Side-chain substitutions in a minibinder against a DUF1850 domain-containing protein

This site on the DUF1850 domain-containing protein poses a problem of mixed chemistry. Its strands present aromatic and aliphatic side chains alongside charged ones, and its loops combine hydroxyl groups, histidines and backbone amides with further nonpolar surface. A binder, here a helical protein of 64 residues, has to cover the greasy patches without stranding polar groups away from water.

Target sequence: MTALCISAGVASITLYVNSFTLAWMHSVEKIRWEEQWTIHDNALHVVLASVRGSGAGMEPPPDAHLINGTWQYTPHTPPLQTLRLAHSPFTQGYELCFGGECYALDALMPELLTLDTMVLEACER

Starting binder sequence: RSLKEVLIANAEFLKELAKEGEVTMYSIFRLKDLIDIAKETGDEEVSEESLKSFEKLIKEVEKQ

Here is the predicted structure of the unmutated complex.
């Protein structure tokens, strides 16, 4: 069964999903970035990136399309076994969306409040 | 931890990811976000020389 494993230090949770959206917000410009990911072949695959607003601070690539106020494009990130993310008390945390709902990642894993990094990885049952 | 210390830690993390071929938009974005916070707040412990060094690192990693 396809799953996403999220770990921070010794803490770990498993979500039985085959897709998720990972989102973050630029702390100064308040621009939201989203990436849609799928899980297959024991790897994480990014399939779509979306940037709301003007894209200040980070330019969309030339092949991006503007749809309903959102720039959309396909990232060139290769499939990853693991996705390592930095955490910081000075920046907004990530959001993880699945099952039609979005959750603050530090609410799902409060242990992140005291740690510098976390790991997302494809995991099978 | 101070903003200066967090900037240094994130720059080192980005360097490690680059060595392993694991750089993603998230690792680059986090360091860019911290640089922008330092510029907006005018934190005196974070020198202009340090900020330029972090920005140079981002440009080098983006070339990969």
């Amino acid at each position: 069964m396809t799953a996403l494993c999220i770990s921070a230090g010794v803490a770990s949770i498993t979500l039985y999903v085959n897709s998720f959206t990972l989102a973050w917000m630029h702390s100064v410009e308040k621009i939201r970035w989203e990436e849609q990911w799928t899980i297959h072949d024991n790897a994480l695959h990014v399939v779509l990136a979306s940037v709301r607003g003007s894209g200040a601070g980070m330019e969309p690539p030339p092949d991006a399309h503007l749809i309903n106020g959102t720039w959309q494009y396909t990232p060139h990130t290769p499939p990853l076994q693991t996705l390592r993310l930095a955490h910081s008390p000075f920046t907004q945390g990530y959001e993880l969306c699945f099952g039609g709902e979005c959750y603050a990642l530090d609410a799902l894993m409060p242990e992140l409040l005291t740690l510098d990094t976390m790991v997302l990885e494809a995991c099978e049952r | 931890r101070s903003l200066k210390e967090v900037l240094i830690a994130n720059a080192e993390f980005l360097k490690e990811l680059a060595k392993e071929g694991e750089v993603t938009m998230y690792s680059i974005f986090r360091l860019k976000d911290l640089i922008d916070i330092a510029k907006e707040t005018g934190d005196e412990e974070v020198s202009e020389e340090s900020l330029k060094s972090f920005e140079k690192l981002i440009k080098e990693v983006e070339k990969q």

All structures of the complex are computed models, and every binding outcome is a prediction from them rather than a measurement. Each variant is built on, and compared with, the best design so far, called the incumbent.

(1) Asn10Val/Phe13Ile probably brings a loss in predicted affinity. In the starting binder, Phe13 of helix 1 lies against target Arg84, Leu85, Ala86 and Thr117, while Asn10 only grazes target Ala86. The variant cannot be placed reliably, so its contacts are unknown. Loss of the broad aromatic face is a plausible cause, although the two substitutions are not separated.

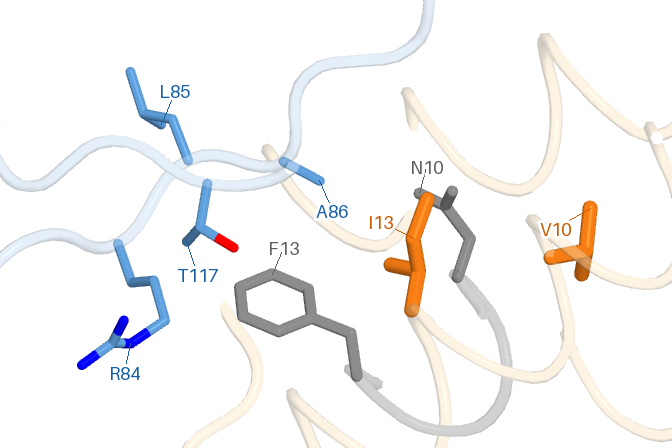
Binder Phe13Ile and Asn10Val with target Arg84, Leu85, Ala86 and Thr117, showing old side chains in gray, new ones in orange and target residues in blue. Dashes in these pictures mark polar contacts in a single prediction; only those that persist from model to model count as bonds in the text.

(2) Phe13Trp/Asp33Tyr leaves the design a much weaker binder in the prediction. Binder Asp33, on helix 2, touches target His26 and Thr91 and hydrogen-bonds to both the side chain and backbone of target Ser27. No dependable pose emerges for the variant. Both replacements add bulk, and tyrosine is unlikely to reproduce the close bonding of a carboxylate.

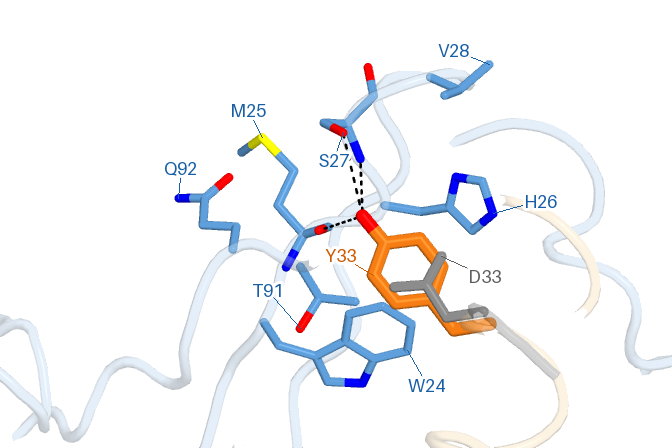
Binder Asp33Tyr with target His26, Ser27, Thr91 and their neighbors.

(3) Predicted affinity following Leu3Val/Val6Lys turns out lower. Both original helix 1 residues rest on the ring of target Phe90, and the variant's binding mode is uncertain. Shortening one side chain and charging the other may weaken this nonpolar cover.

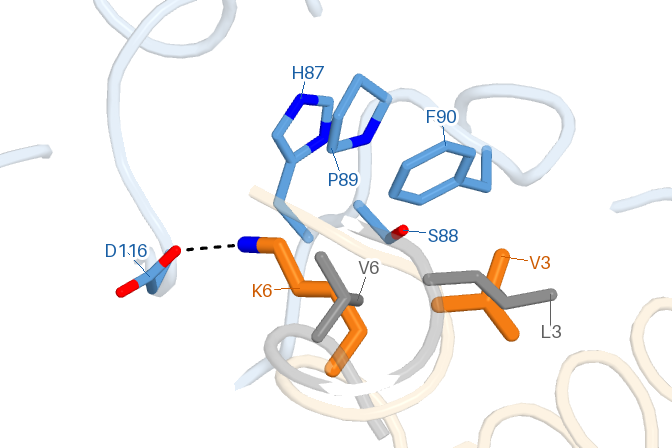
Binder Val6Lys and Leu3Val with target His87, Ser88, Pro89, Phe90 and Asp116.

(4) Val6Thr/Leu17Asp registers in the model as no real change from the incumbent, which is retained. Binder Thr6, shaped much like valine, keeps the contact with target Phe90. Binder Asp17 scarcely reaches target Arg84, on which the leucine rested, and binder Glu22 loses its salt bridge to that arginine. These particular Arg84 contacts therefore seem to contribute little here.

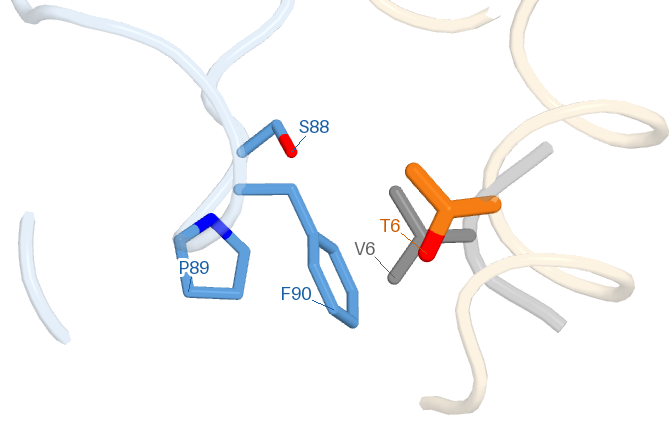
Binder Val6Thr with target Ser88, Pro89 and Phe90.

(5) Per the model, binding after Val6Leu/Asp33Tyr moves downward. The substitutions enlarge the binder residues facing target Phe90 and Ser27, respectively, and the resulting complex is too uncertain to interpret. A second setback involving Tyr33 suggests that the ring suits this polar loop poorly, though it is never tested alone.

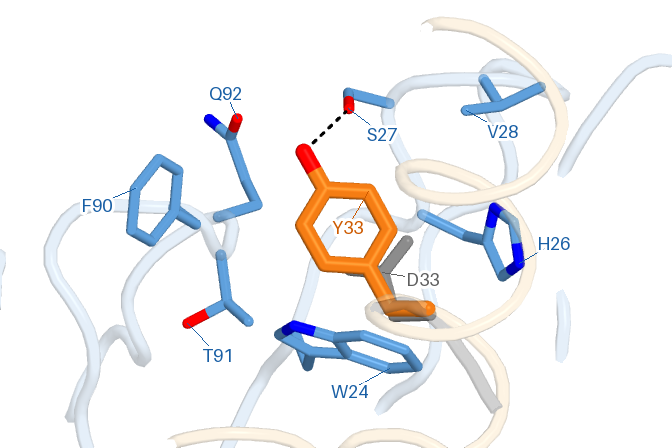
Binder Asp33Tyr with target His26, Ser27, Val28, Phe90 and Thr91.

(6) Met25Val/Arg30Thr produces tighter predicted binding and becomes the incumbent. On helix 2, Met25 hardly engages target Glu35 and Tyr73, whereas Val25 sits against target Trp33. Binder Arg30 had hydrogen-bonded to target Thr91, Tyr94 and the Gln92 backbone; Thr30 instead contacts target Ala86. Hydrogen bonds also appear from the binder Tyr26 backbone to target Tyr94 and from binder Lys32 to the target Gly57 backbone. Together, the shorter side chains may let the helix settle closer.

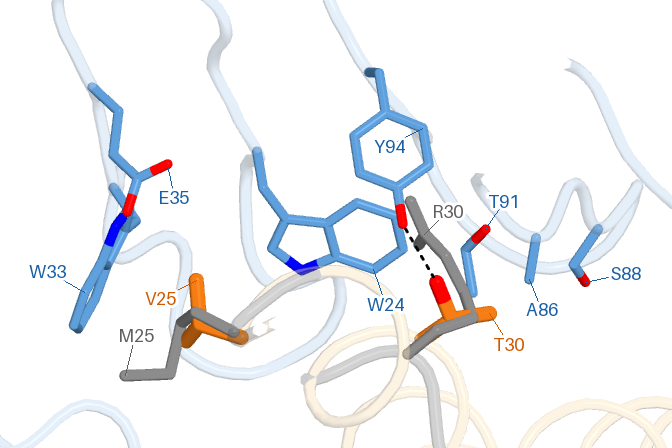
Binder Arg30Thr and Met25Val with target Trp33, Glu35, Ala86, Thr91 and Tyr94.

(7) Tyr26Arg/Thr30His probably brings a gain in predicted affinity, and both substitutions are carried forward. Binder Tyr26 lies among target Trp24, Leu85 and Tyr94, hydrogen-bonding to Glu35 and the Leu22 backbone. Arg26 occupies much the same place and forms a salt bridge with target Glu35. Binder His30 keeps the contact with target Ala86, extends to His87 and Thr91, and hydrogen-bonds to Ser88. A compact polar ring appears well matched to this loop, but either substitution could account for the gain.

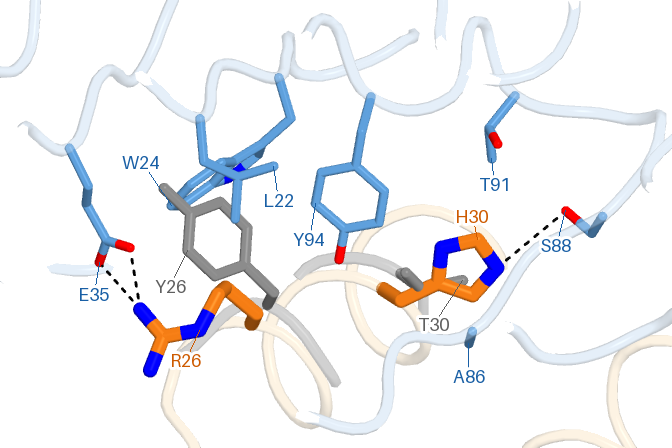
Binder Tyr26Arg and Thr30His with target Trp24, Glu35, Ala86, Ser88, Thr91 and Tyr94.

(8) Glu20Ile/Phe29Leu is predicted to leave a far weaker binder. Binder Glu20 forms a salt bridge with target Arg84, while Ile20 finds no lasting partner. Binder Phe29 nestles among target Trp24, Met25, His26, Trp33 and Met58, and leucine no longer reaches Met25 or His26. Poorer filling of this aromatic-rich pocket and the missing ion pair may both contribute.

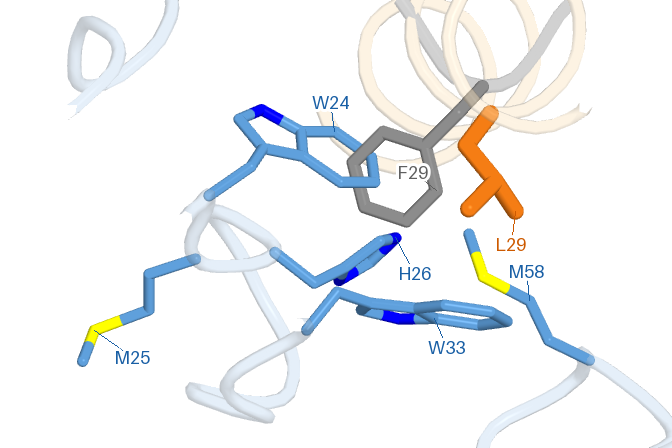
Binder Phe29Leu with target Trp24, Met25, His26, Trp33 and Met58.

(9) Computed affinity following Asp36Pro turns out much lower. Binder Asp36 contacts and hydrogen-bonds to target His26, whereas Pro36 touches target Val28. Proline also lacks the amide hydrogen that a helix uses, so distortion of helix 2 may compound the lost bond. Consistent with this, binder Phe29 parts from target Met25 and binder His30 from target Thr91.

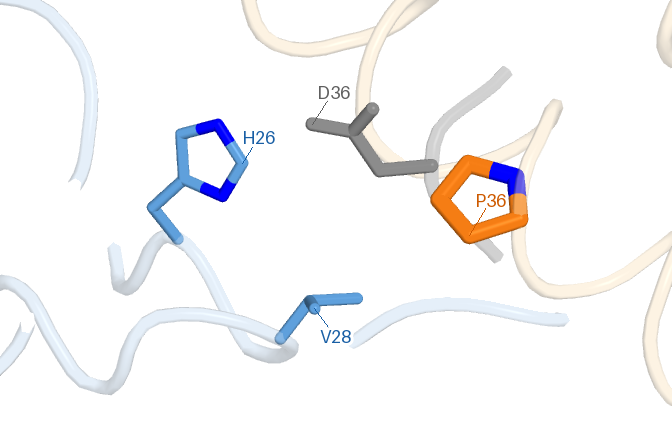
Binder Asp36Pro with target His26 and Val28.

(10) His30Met/Ile37Glu registers as a large predicted regression from the incumbent. Binder Met30 meets target Ala86 and Tyr94 but lacks the histidine's hydrogen bond to target Ser88. Binder Ile37 lies against target Ser27 and Phe90, which Glu37 merely brushes. The pair plausibly mismatches both spots, removing a polar partner from one and bringing charge to an aromatic ring at the other.

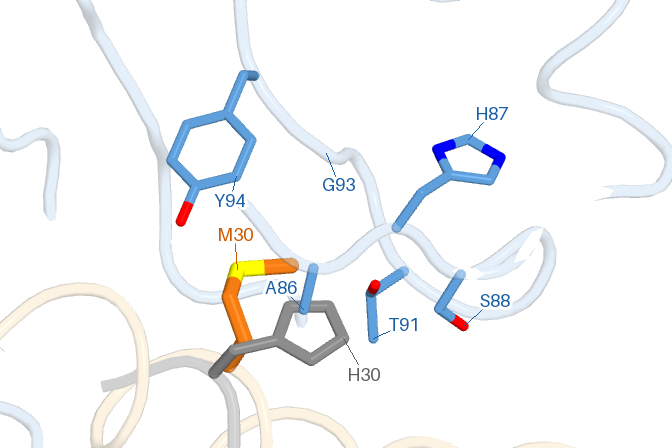
Binder His30Met with target Ala86, His87, Ser88, Thr91 and Tyr94.

(11) Modeled binding after Phe29Trp/His30Gln moves sharply downward. Binder Trp29 retains most of the phenylalanine's neighbors but loses target Trp33. Binder Gln30 keeps only target Ala86, giving up His87, Ser88 and Thr91. Being aromatic or polar is apparently not enough without the matching shape, although the cost cannot be divided between the positions.

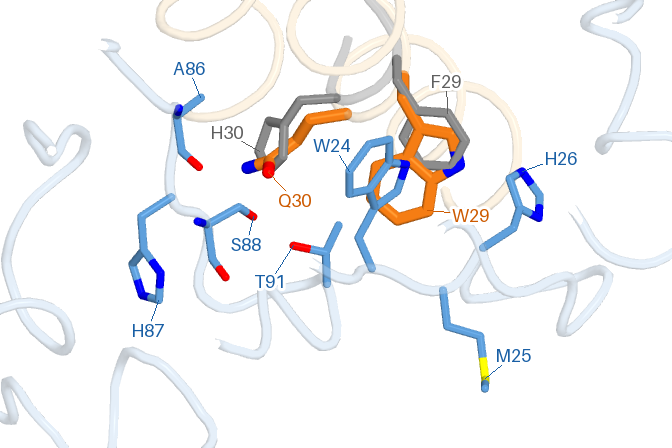
Binder Phe29Trp and His30Gln with target Trp24, His26, Ala86, Ser88 and Thr91.

(12) Phe13Leu/Glu40Gln produces much looser predicted binding. Binder Gln40 touches target Val28 just as the glutamate does. Binder Leu13, however, abandons target Leu85, Ala86 and Thr117 and only skims Arg84, which also loses its contacts with binder Leu17, Glu20 and Glu22. This points to the Phe13 ring as an anchor for helix 1, without excluding an effect of the lost charge.

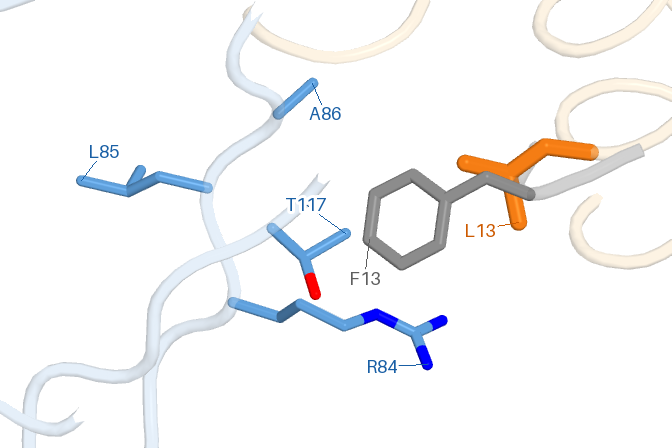
Binder Phe13Leu with target Arg84, Leu85, Ala86 and Thr117.

(13) Leu17Gln/Asp33Ser probably brings a large loss in predicted affinity. Binder Gln17 trades packing against target Arg84 for a hydrogen bond to its backbone. Binder Ser33 makes only marginal contact and forfeits the hydrogen bonds to target Ser27. Since position 17 tolerates a change in variant 4, the removal of Asp33 is the likelier cause.

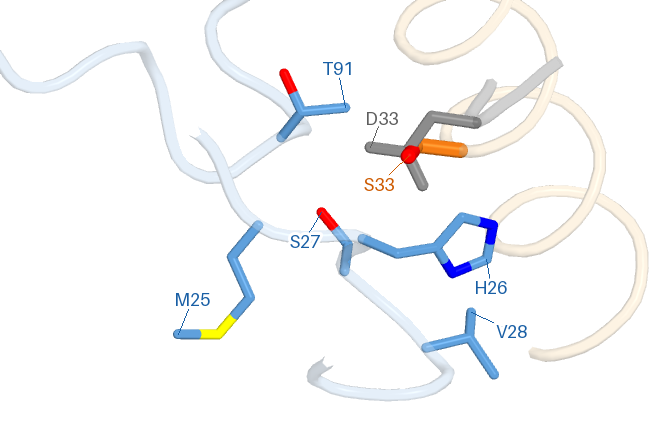
Binder Asp33Ser with target His26, Ser27, Val28 and Thr91.

(14) Phe29Asn/His30Lys leaves a binder expected to be far weaker. The small, polar Asn29 largely vacates the pocket formed by target Trp24, Trp33 and Met58. Binder Lys30 hydrogen-bonds to target Thr91 and reaches Tyr94, but lets go of Ala86, His87 and Ser88. The new bond seems unable to offset the nonpolar burial and loop contacts surrendered.

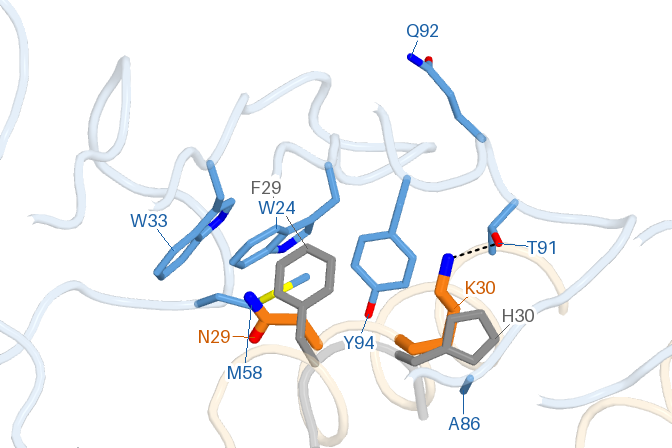
Binder His30Lys and Phe29Asn with target Trp24, Trp33, Met58, Thr91 and Tyr94.

(15) Predicted affinity following Arg26Ala turns out higher, making this variant the incumbent. The binder sheds the arginine's salt bridge to target Glu35 and its contacts with Trp37, Leu83 and Leu85. Ala26 still touches target Trp24 and Tyr94, and its backbone regains the hydrogen bond to Tyr94. Binder Val25 now meets target Trp24, and binder Glu22 hydrogen-bonds to target Thr82. This single substitution suggests that accommodating and desolvating the arginine costs more than its contacts repay, whereas alanine favors the helix and permits close approach.

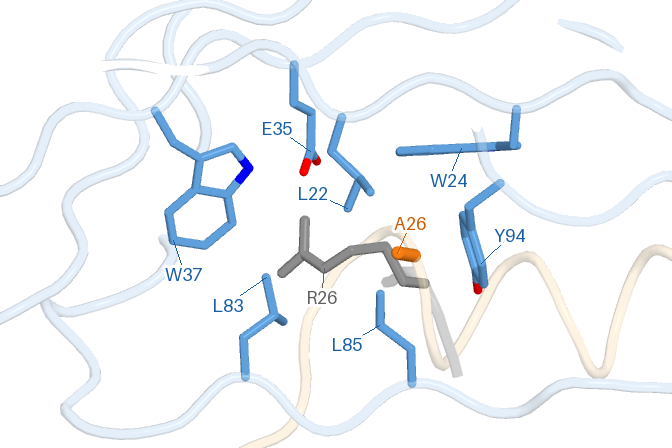
Binder Arg26Ala with target Trp24, Glu35, Trp37, Leu83, Leu85 and Tyr94.

(16) Lys32Arg/Asp33Pro registers in the model as a large regression. In the incumbent, Lys32 lies along target Met58 and bonds to the Gly57 backbone, while Asp33 holds target Ser27. The variant yields no trustworthy arrangement. Proline is the stronger suspect, since it removes the carboxylate and may disrupt helix 2, whereas arginine preserves the lysine's charge.

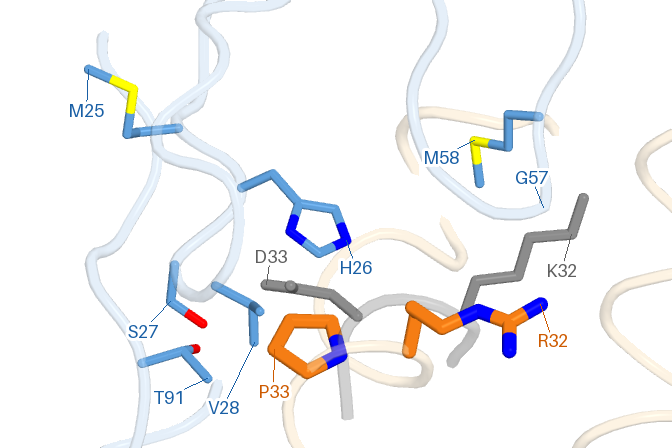
Binder Asp33Pro and Lys32Arg with target His26, Ser27, Gly57 and Met58.

(17) Per the model, binding after Thr24Phe moves steeply downward. Thr24, in the binder loop preceding helix 2, touches target Leu83, and Phe24 adds target Leu80 and Leu85. Meanwhile, binder Glu22 loses its hydrogen bond to target Thr82, and binder Ala26 its packing against target Tyr94. The ring may disturb the seating of the helix, but the contacts do not fully explain so large a drop.

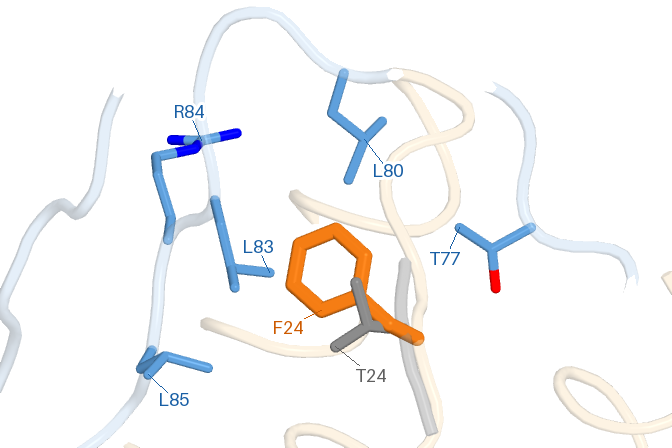
Binder Thr24Phe with target Thr77, Leu80, Leu83, Arg84 and Leu85.

(18) Arg1Val/Phe29Trp produces looser predicted binding. The binder's first residue exchanges a salt bridge to target Asp116 for contacts with target Pro89 and Thr114. Binder Trp29 keeps target Trp24, His26 and Trp33 but loses Met25 and Met58. As in variant 11, the larger ring engages the pocket less completely, although the lost salt bridge may share responsibility.

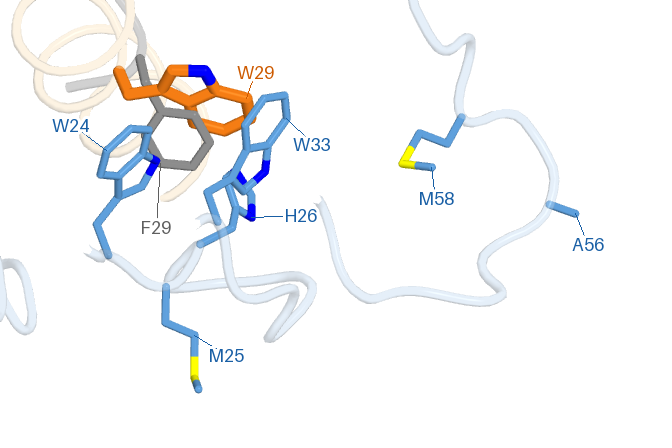
Binder Phe29Trp with target Trp24, Met25, His26, Trp33, Ala56 and Met58.

The best design overall is variant 15, which differs from the start by Met25Val/Tyr26Ala/Arg30His. Its interface is modeled with confidence, and its predicted binding is far better than that of the starting design.

Final binder sequence: RSLKEVLIANAEFLKELAKEGEVTVASIFHLKDLIDIAKETGDEEVSEESLKSFEKLIKEVEKQ

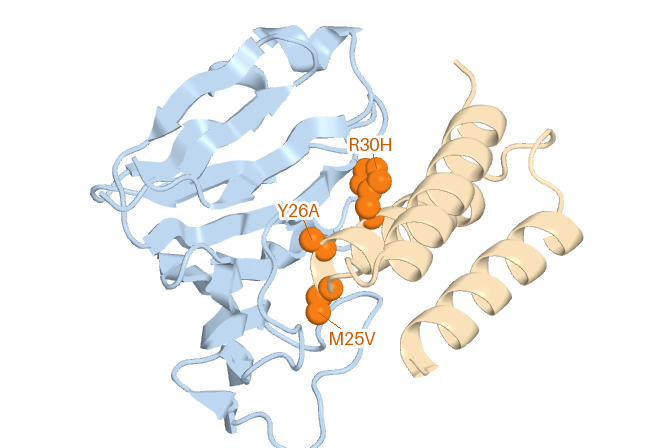
The whole final complex, with the target in pale blue, the binder in pale orange and side chains that differ from the start as orange spheres.

The predictions favor a binder whose second helix carries most of the interface. They prefer phenylalanine at binder position 29, in the pocket around target Trp24, Trp33 and Met58, and aspartates at 33 and 36 to hydrogen-bond with target Ser27 and His26. Compact residues suit the early part of this helix: valine at 25 against the target tryptophans, alanine at 26 beside target Tyr94, and histidine at 30 against target Ala86 and Thr91. Elsewhere, they favor binder Phe13 over target Arg84 to Ala86, a small residue such as threonine at 24, and uncharged cover for target Phe90 from binder Leu3, Val6 and Ile37. Only positions 24, 26 and 36 are tested singly, so the other preferences are inferred from paired substitutions.

The predictions argue against proline in helix 2, resizing either interface phenylalanine, replacing Asp33, placing charge beside target Phe90, and putting a bulky ring at binder position 24. At this site, a side chain that makes more contacts, even a salt bridge, does not necessarily improve predicted binding.